# Editing a minibinder against a Limnobacter dioxygenase-family protein

The target was the glyoxalase/bleomycin resistance protein/dioxygenase from Limnobacter.

Target sequence: MTEPIMKRPEIMCSYLNFDGNCEEAMAAYADALDGELECCMYFEGSDAENHVPDHWHGKVLHAQLKIGPWTLMACDAPPGMYTKPQGMHVQITVDNAADAEKIYAALSKGGTVTMKLERTFWAERFGMWVDRFGIPWMINFQGDVQ

Starting binder: SISPEDRAAIKALVRQVIDVILIQIFDDADLTEEERQQLFSSLQQAKVIYFQPSPSELDAVEEILETLDAIMGGRSPEIRRLLAEVRALKRRLQ

Predicted starting complex, target first:
Amino acid sequence: MTEPIMKRPEIMCSYLNFDGNCEEAMAAYADALDGELECCMYFEGSDAENHVPDHWHGKVLHAQLKIGPWTLMACDAPPGMYTKPQGMHVQITVDNAADAEKIYAALSKGGTVTMKLERTFWAERFGMWVDRFGIPWMINFQGDVQ
Amino acid sequence: SISPEDRAAIKALVRQVIDVILIQIFDDADLTEEERQQLFSSLQQAKVIYFQPSPSELDAVEEILETLDAIMGGRSPEIRRLLAEVRALKRRLQ
């Protein structure tokens, strides 16, 4: 029995950490990106439950969101373990301007736009924002621009 | 591929590992920053294994438990029991 030297990863995706609002964030992403929440595990409901403070009994230990062929994973970081994400963006590419506009409007609401969604020298639509949950995003619709 | 019974056994073991990590995170007020990062990394890895269990991941589970044992200074009979369990499971499935 010889294992293959290496296969491609079974999954590669971002794992997002939230400061207590993971469930709300993942629901907003599912709606905006036409995704489905595949699972959600909470901090309570196990042998550790009596060790978890009551105000954490609704927080997400692990969640998985499926968006087409892609997966996004997330949790609420336990106390003292949250760090605001920086130096990264979740990147979205779409194939039409209408989807870019819709996603940008939905996910930038209540957040901070760092580049307004508009035409650039590399894309018919490009935008960057930090959403209301602290996640940095960028969206690209290349279109005819080469 | 593994049998459903073997998948369930790995999943049950990893669930216990997750619970030990959570207890340590919420009960130990004296964790250093490095220990907190190790526990968080271990938790994140254990969660992924729980949802995609495989015999090839049992080395990672053993490493997680060894990290936890080091943080506890070798004082946790529960962690030592889980170490014995993962090692026995590795021998059976690999």

All structures and binding changes described here are computed predictions, and none was observed in an experiment.

## Helix 1 and the loop after it

Trial 1 changed the binder's Ile23 to Thr. The isoleucine, in helix 1, rested against the target's Ala48 and His51. The predicted affinity of the variant roughly equaled that of the parent, meaning the best design so far, and the edit was not kept.

Thr23 stayed against target His51 and hydrogen bonded to the backbone of Glu49 and His51. Meanwhile, binder Ile22's position, then a leucine, traded target Ala48 for Val52, and the hydrogen bonds from binder Arg15 to target Ser46 and from binder Asp27 to target His51 disappeared. The gains and losses probably cancelled.

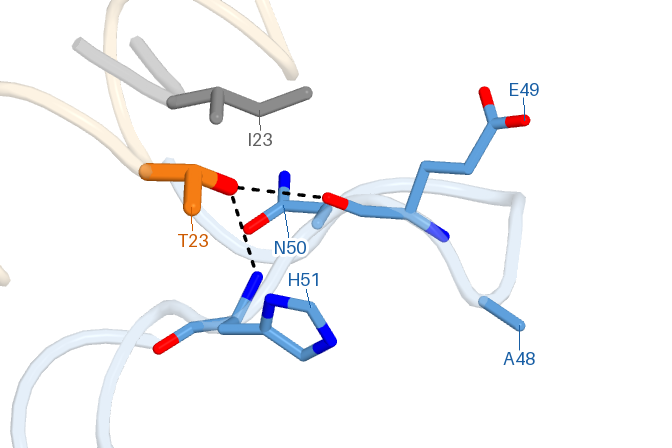
Binder Ile23 to Thr beside target Ala48, Glu49, Asn50 and His51, with the old side chain in gray, the new one in orange and the target's residues in blue. Only one of the repeated predictions is pictured each time, with dashes for its possible hydrogen bonds; some don't hold up in repeat predictions, and the text doesn't count them.

Trial 2 changed the binder's Leu31 to Val, at a loop position with no lasting contact to the target. Predicted binding stayed about where it was, so the parent stood. Valine did not engage the target either, which likely explains why a smaller hydrophobic side chain mattered so little.

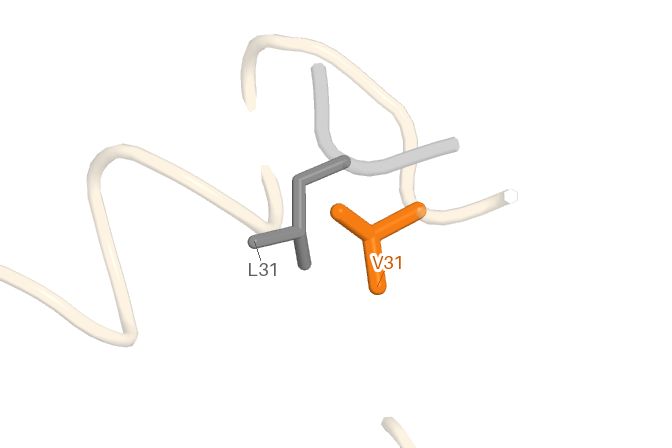
Binder Leu31 to Val, with no target residue near enough to be drawn.

## Both sides of the helix pair

Trial 3 combined two binder edits, Asp19 to Tyr and Gln44 to Tyr. Asp19, in helix 1, hydrogen bonded to target Ser46 and lay against Asp47 despite their shared negative charge. Gln44, in helix 2, only grazed the target's Tyr15, Asn17 and Cys75. Against the parent, the variant was predicted to bind far more weakly, and it was dropped.

The modelled complex was too uncertain to assign contacts to either tyrosine. Losing the aspartate's hydrogen bond could have hurt, as could crowding from the large rings, but neither edit was tested alone, so the blame could not be divided.

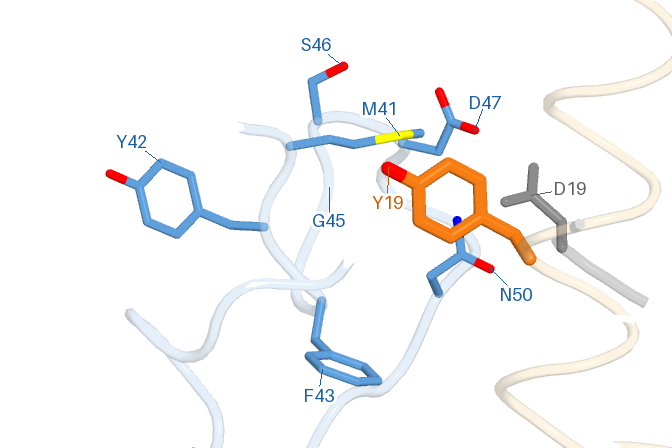
Binder Asp19 to Tyr, with target Met41, Tyr42, Phe43, Gly45, Ser46, Asp47 and Asn50.

Trial 4 changed the binder's Gln52 to Tyr. The glutamine sat in the loop after helix 2 and just brushed the target's Ile11. The modelled effect was a tighter hold on the target, and this variant became the parent.

Tyr52 settled against both Ile11 and Met73 of the target. An aromatic ring offers a broad face to such nonpolar side chains, so it probably covered a surface that the polar glutamine had left mostly unused.

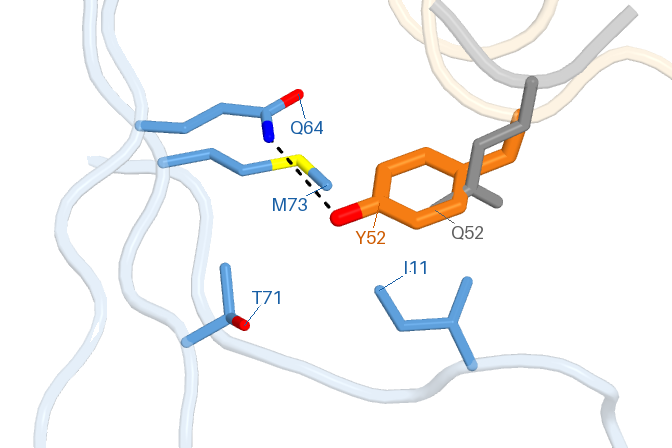
Binder Gln52 to Tyr, with target Ile11, Gln64, Thr71 and Met73.

## The target-facing side of helix 1

Trial 5 changed the binder's Leu22 to Ile. The leucine nestled against the target's Phe43, Ala48 and Leu61. The computed verdict was improved binding, and Ile22 joined Tyr52 in the parent.

Isoleucine touched the same target residues, so the contacts did not explain the gain. It has the same volume as leucine but branches closer to the backbone, and that shape may have fitted this hydrophobic patch more snugly.

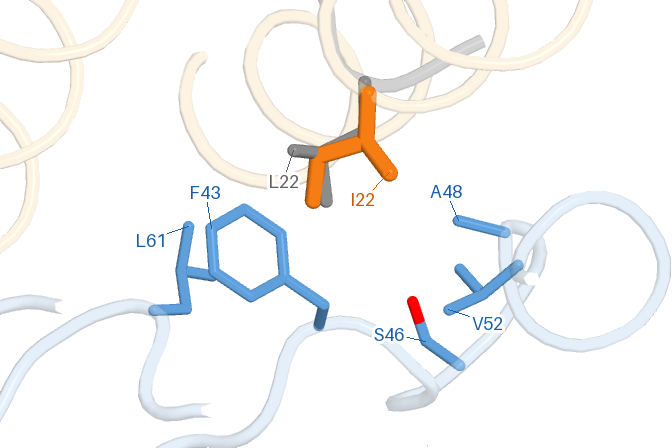
Binder Leu22 to Ile, with target Phe43, Ser46, Ala48, Val52 and Leu61.

Trial 6 changed the binder's Arg15 to Glu, reversing the charge of a side chain that lay along the target's Met41 in the current parent. The expected affinity was about level with the parent's, and arginine stayed. Glu15 made no persistent contact with the target, which suggested that neither the positive charge nor the touch on Met41 contributed much.

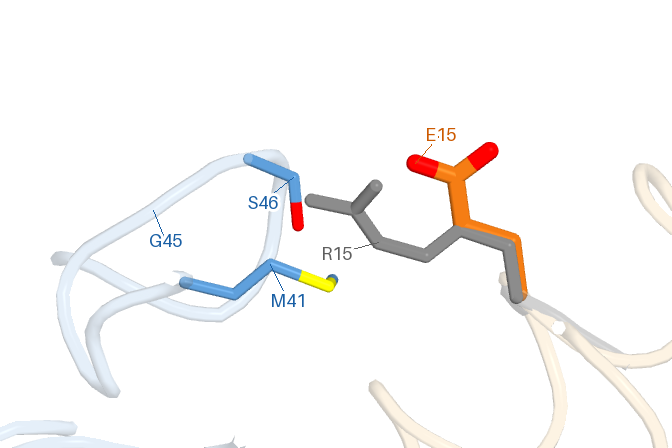
Binder Arg15 to Glu, with target Met41, Gly45 and Ser46.

Trial 7 changed the binder's Phe26 to His. The phenyl ring sat in a pocket lined by the target's Phe43, Val52, Pro53, Trp56 and Pro79. Predicted binding went down sharply, and the edit was discarded.

No reliable arrangement of the complex emerged, so the histidine's contacts were unknown. Its ring is smaller and carries nitrogens that need hydrogen bond partners, which plausibly made it a poor occupant for such a nonpolar pocket.

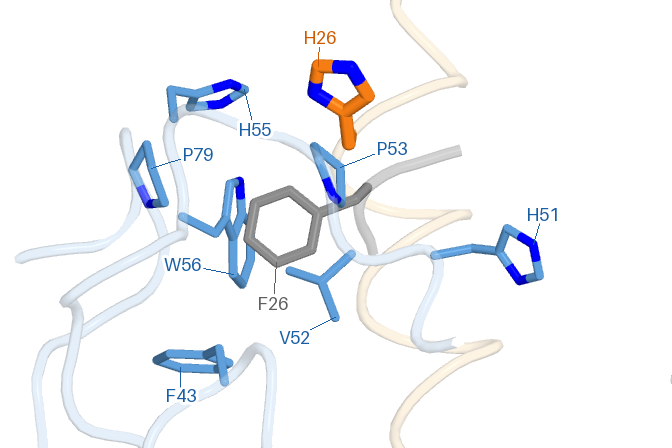
Binder Phe26 to His, with target Phe43, His51, Val52, Pro53, His55, Trp56 and Pro79.

## The loop after helix 2

Trial 8 changed the binder's Tyr52 to Arg, replacing the ring that leaned on the target's Ile11 and Met73. Variant and parent were predicted to bind about equally well, so tyrosine remained.

Arg52 gave up those nonpolar contacts and formed a salt bridge with target Glu10. The charge pair apparently made up for the lost packing. This position seemed to offer two ways of reaching the target, neither of which the original glutamine had exploited.

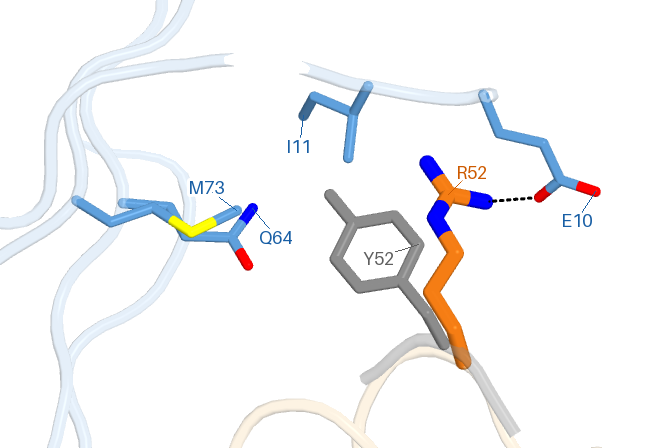
Binder Tyr52 to Arg, with target Glu10, Ile11, Gln64 and Met73.

## Along helix 1

Trial 9 changed the binder's Phe26 to Tyr, adding a hydroxyl to the ring held among the target's Phe43, Val52, Pro53, Trp56 and Pro79. The computed hold on the target became much looser, and phenylalanine was retained.

Tyr26 still touched target Val52, Pro53 and Pro79, picked up Pro78 and hydrogen bonded to Trp56, but it no longer packed against Phe43 or Trp56. Binder Asp19 also gained a hydrogen bond to the backbone of target Asp47. The hydroxyl probably pushed the ring away from its aromatic neighbours, at a cost the new hydrogen bonds could not repay. Together with the histidine result, this pointed to a pocket that dislikes polar atoms on the ring.

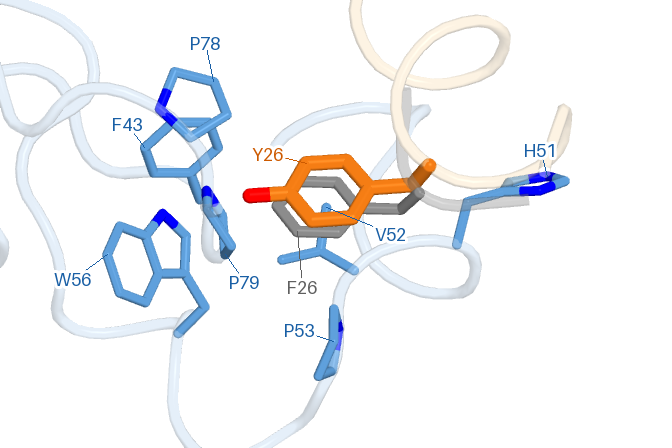
Binder Phe26 to Tyr, with target Phe43, His51, Val52, Pro53, Trp56, Pro78 and Pro79.

Trial 10 changed the binder's Arg15 to Lys, again at the side chain resting on target Met41. The verdict was essentially unchanged predicted binding, and the parent was kept. Lys15 preserved the Met41 contact and added a hydrogen bond to target Ser46. With arginine, glutamate and lysine all faring alike, these interactions were probably worth little, perhaps because water competed for them.

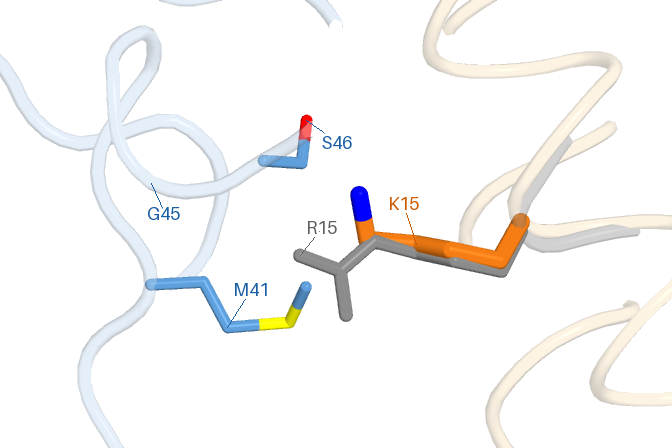
Binder Arg15 to Lys, with target Met41, Gly45 and Ser46.

## Helix 2 and its surroundings

Trial 11 changed the binder's Phe40 to His. This helix 2 phenylalanine lay against the target's Ala77, Pro78 and Met81. The variant's predicted affinity trailed the parent's, and it was set aside.

His40 reached target Pro78 and Met81 but not Ala77. Binder Ile25 also left Pro78 and Met81 for target Pro79, while binder Asp19 gained contact with target Ala48. The smaller, more polar ring likely covered this target loop less well and unsettled the neighbouring isoleucine.

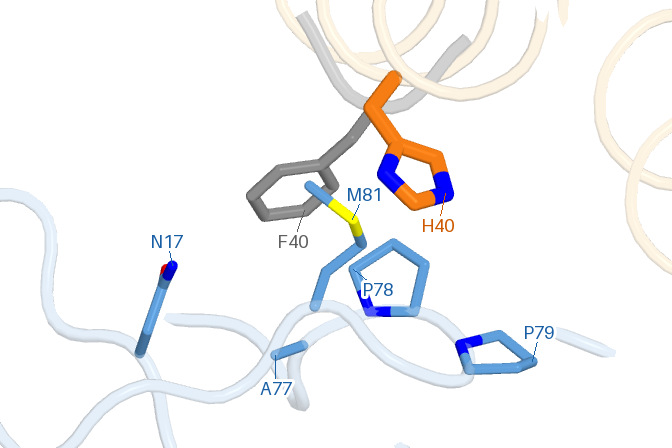
Binder Phe40 to His, with target Asn17, Ala77, Pro78, Pro79 and Met81.

Trial 12 paired the binder edits Val48 to Ile, in helix 2, and Val86 to Asn, in helix 4. Neither valine was in regular contact with the target. Modelled binding went up, and both edits passed into the new parent.

Ile48 now met the target's Tyr15, whereas Asn86 stayed clear of the target. Isoleucine's extra carbon may have bridged a small gap to the aromatic ring. That was only a plausible reading, because no variant separated the edits and an indirect effect of Asn86 remained possible.

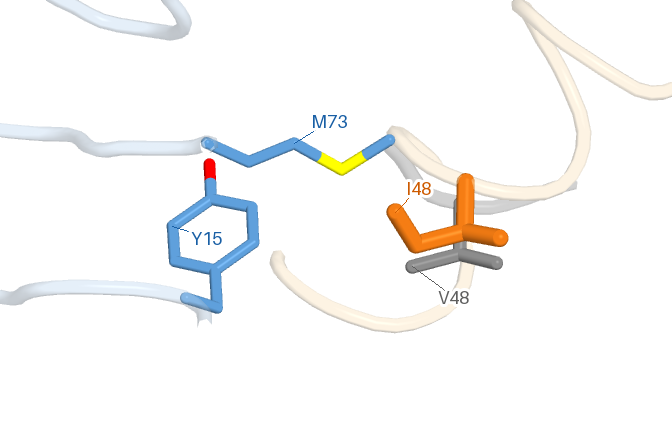
Binder Val48 to Ile, with target Tyr15 and Met73.

Trial 13 changed the binder's Ser41 to Ala, in helix 2, and Ser76 to Asp, in a loop. Neither serine had a stable partner on the target. Variant and parent were expected to bind about the same, and neither edit was adopted.

The replacements also stayed out of the interface. Elsewhere, binder Ile48 gained contact with target Met73 and binder Phe40 lost target Ala77, small shifts that may have offset each other.

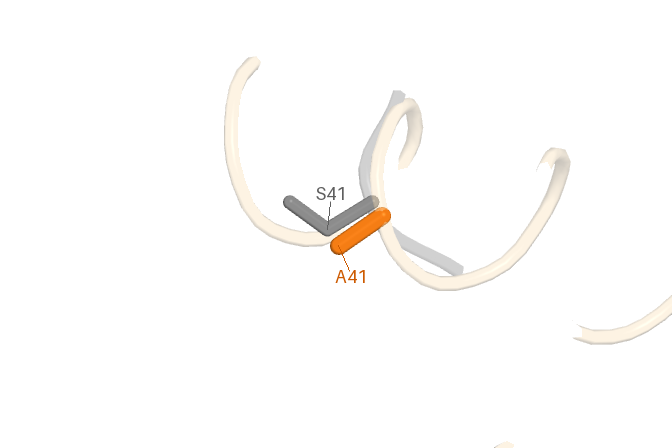
Binder Ser41 to Ala, with no target residue close enough to appear.

Trial 14 tested the binder's Ser41 to Ala alone, at the same non-contacting position. The predicted hold was neither appreciably tighter nor looser, so serine stayed. Alanine generally favors helices, but it made no steady target contact and brought no evident benefit. This also argued against the previous pair having hidden a gain from one edit behind a loss from the other.

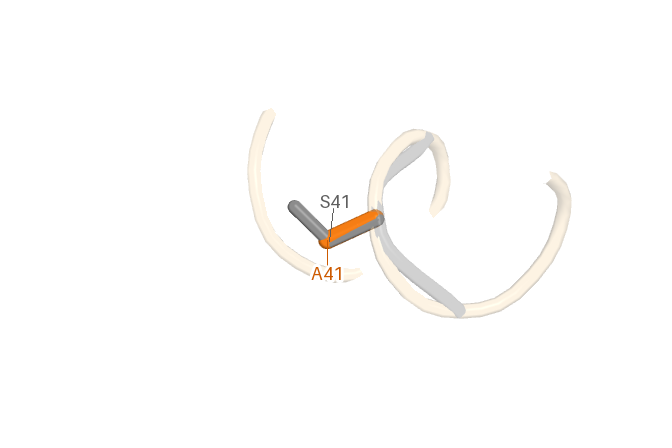
Binder Ser41 to Ala as a single edit, with no target residue in drawing range.

Trial 15 changed the binder's Phe40 to Leu, revisiting the ring that covered the target's Ala77, Pro78 and Met81. The computed verdict was reduced binding, and the parent kept its phenylalanine.

Like histidine, Leu40 held on to target Pro78 and Met81 but missed Ala77. Binder Ile25 again lost Pro78 and Met81, and binder Arg36 lost Met81 too. New contacts from the binder's Arg15, Asp19 and Gln44, to the target's Met41, Asp47 backbone and Tyr15 respectively, did not compensate. Since leucine is nonpolar, greasiness alone was evidently insufficient, and the size and flat shape of phenylalanine probably mattered.

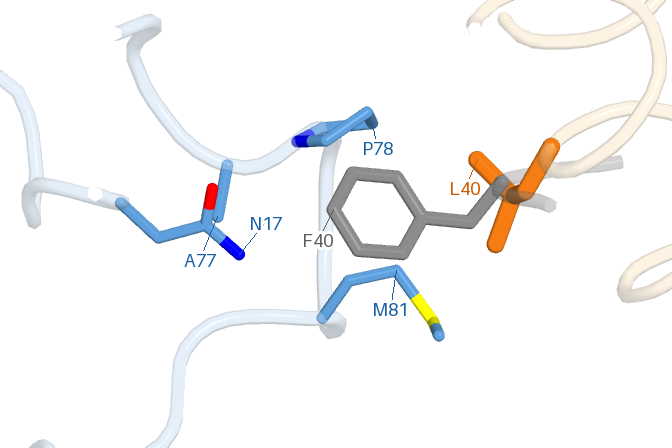
Binder Phe40 to Leu, with target Asn17, Ala77, Pro78 and Met81.

Trial 16 changed the binder's Gln37 to Lys, at a helix 2 position without a consistent target contact. The predicted affinity about matched the parent's, and the edit was left out. Lysine found no partner on the target either, so its added charge presumably had little to act on.

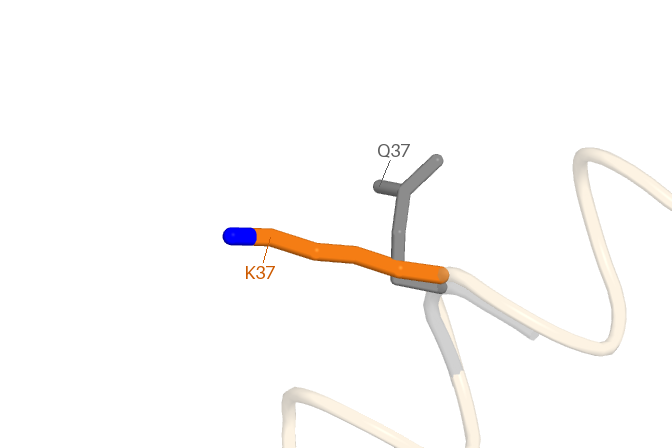
Binder Gln37 to Lys, with no target residue near enough to show.

## What this target wants from a binder

The best design was the trial 12 variant, carrying Leu22 to Ile, Val48 to Ile, Gln52 to Tyr and Val86 to Asn. It was predicted to bind far better than the starting binder, with a confidently modelled interface.

Final binder: SISPEDRAAIKALVRQVIDVIIIQIFDDADLTEEERQQLFSSLQQAKIIYFYPSPSELDAVEEILETLDAIMGGRSPEIRRLLAENRALKRRLQ

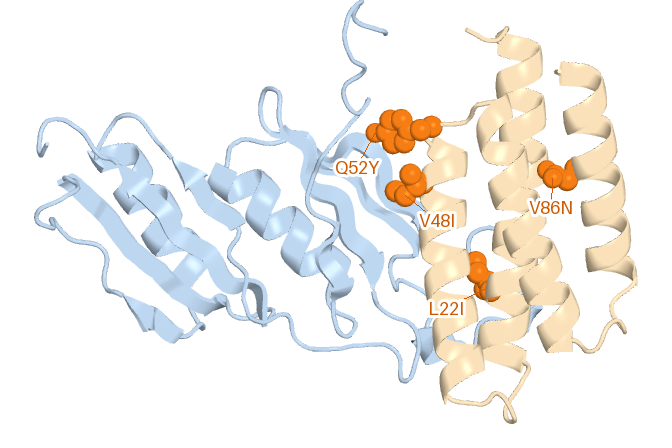
The whole final complex, with the target in pale blue, the binder in pale orange and the side chains that differ from the start as orange spheres.

The predictions favored a largely nonpolar interface built around two binder phenylalanines: Phe26 in the pocket by target Phe43 and Trp56, and Phe40 over target Ala77, Pro78 and Met81. They also preferred isoleucine to leucine at binder position 22, facing target Phe43, Ala48 and Leu61. Position 52 did best with a side chain that reached the target, either tyrosine on Ile11 and Met73 or arginine paired with Glu10. Ile48 against target Tyr15 was favored as well, though only tested alongside Asn86.

Other binder contacts were never edited, so their importance remained untested. These included Ile25 on target Pro78 and Met81, Asp27 hydrogen bonded to target His51, Leu43 on target Leu61, Lys47 hydrogen bonded to target Tyr15 and the Leu61 backbone, and Tyr50 and Phe51 on target Met41. Binder positions 15, 23, 31, 37, 41 and 76 tolerated the replacements tried without a clear predicted gain.

The predictions argued against polar rings at binder position 26, smaller side chains at position 40, and tyrosines at positions 19 and 44 together. They also gave no reason to trade well-fitted nonpolar packing in the Phe26 pocket for an extra hydrogen bond.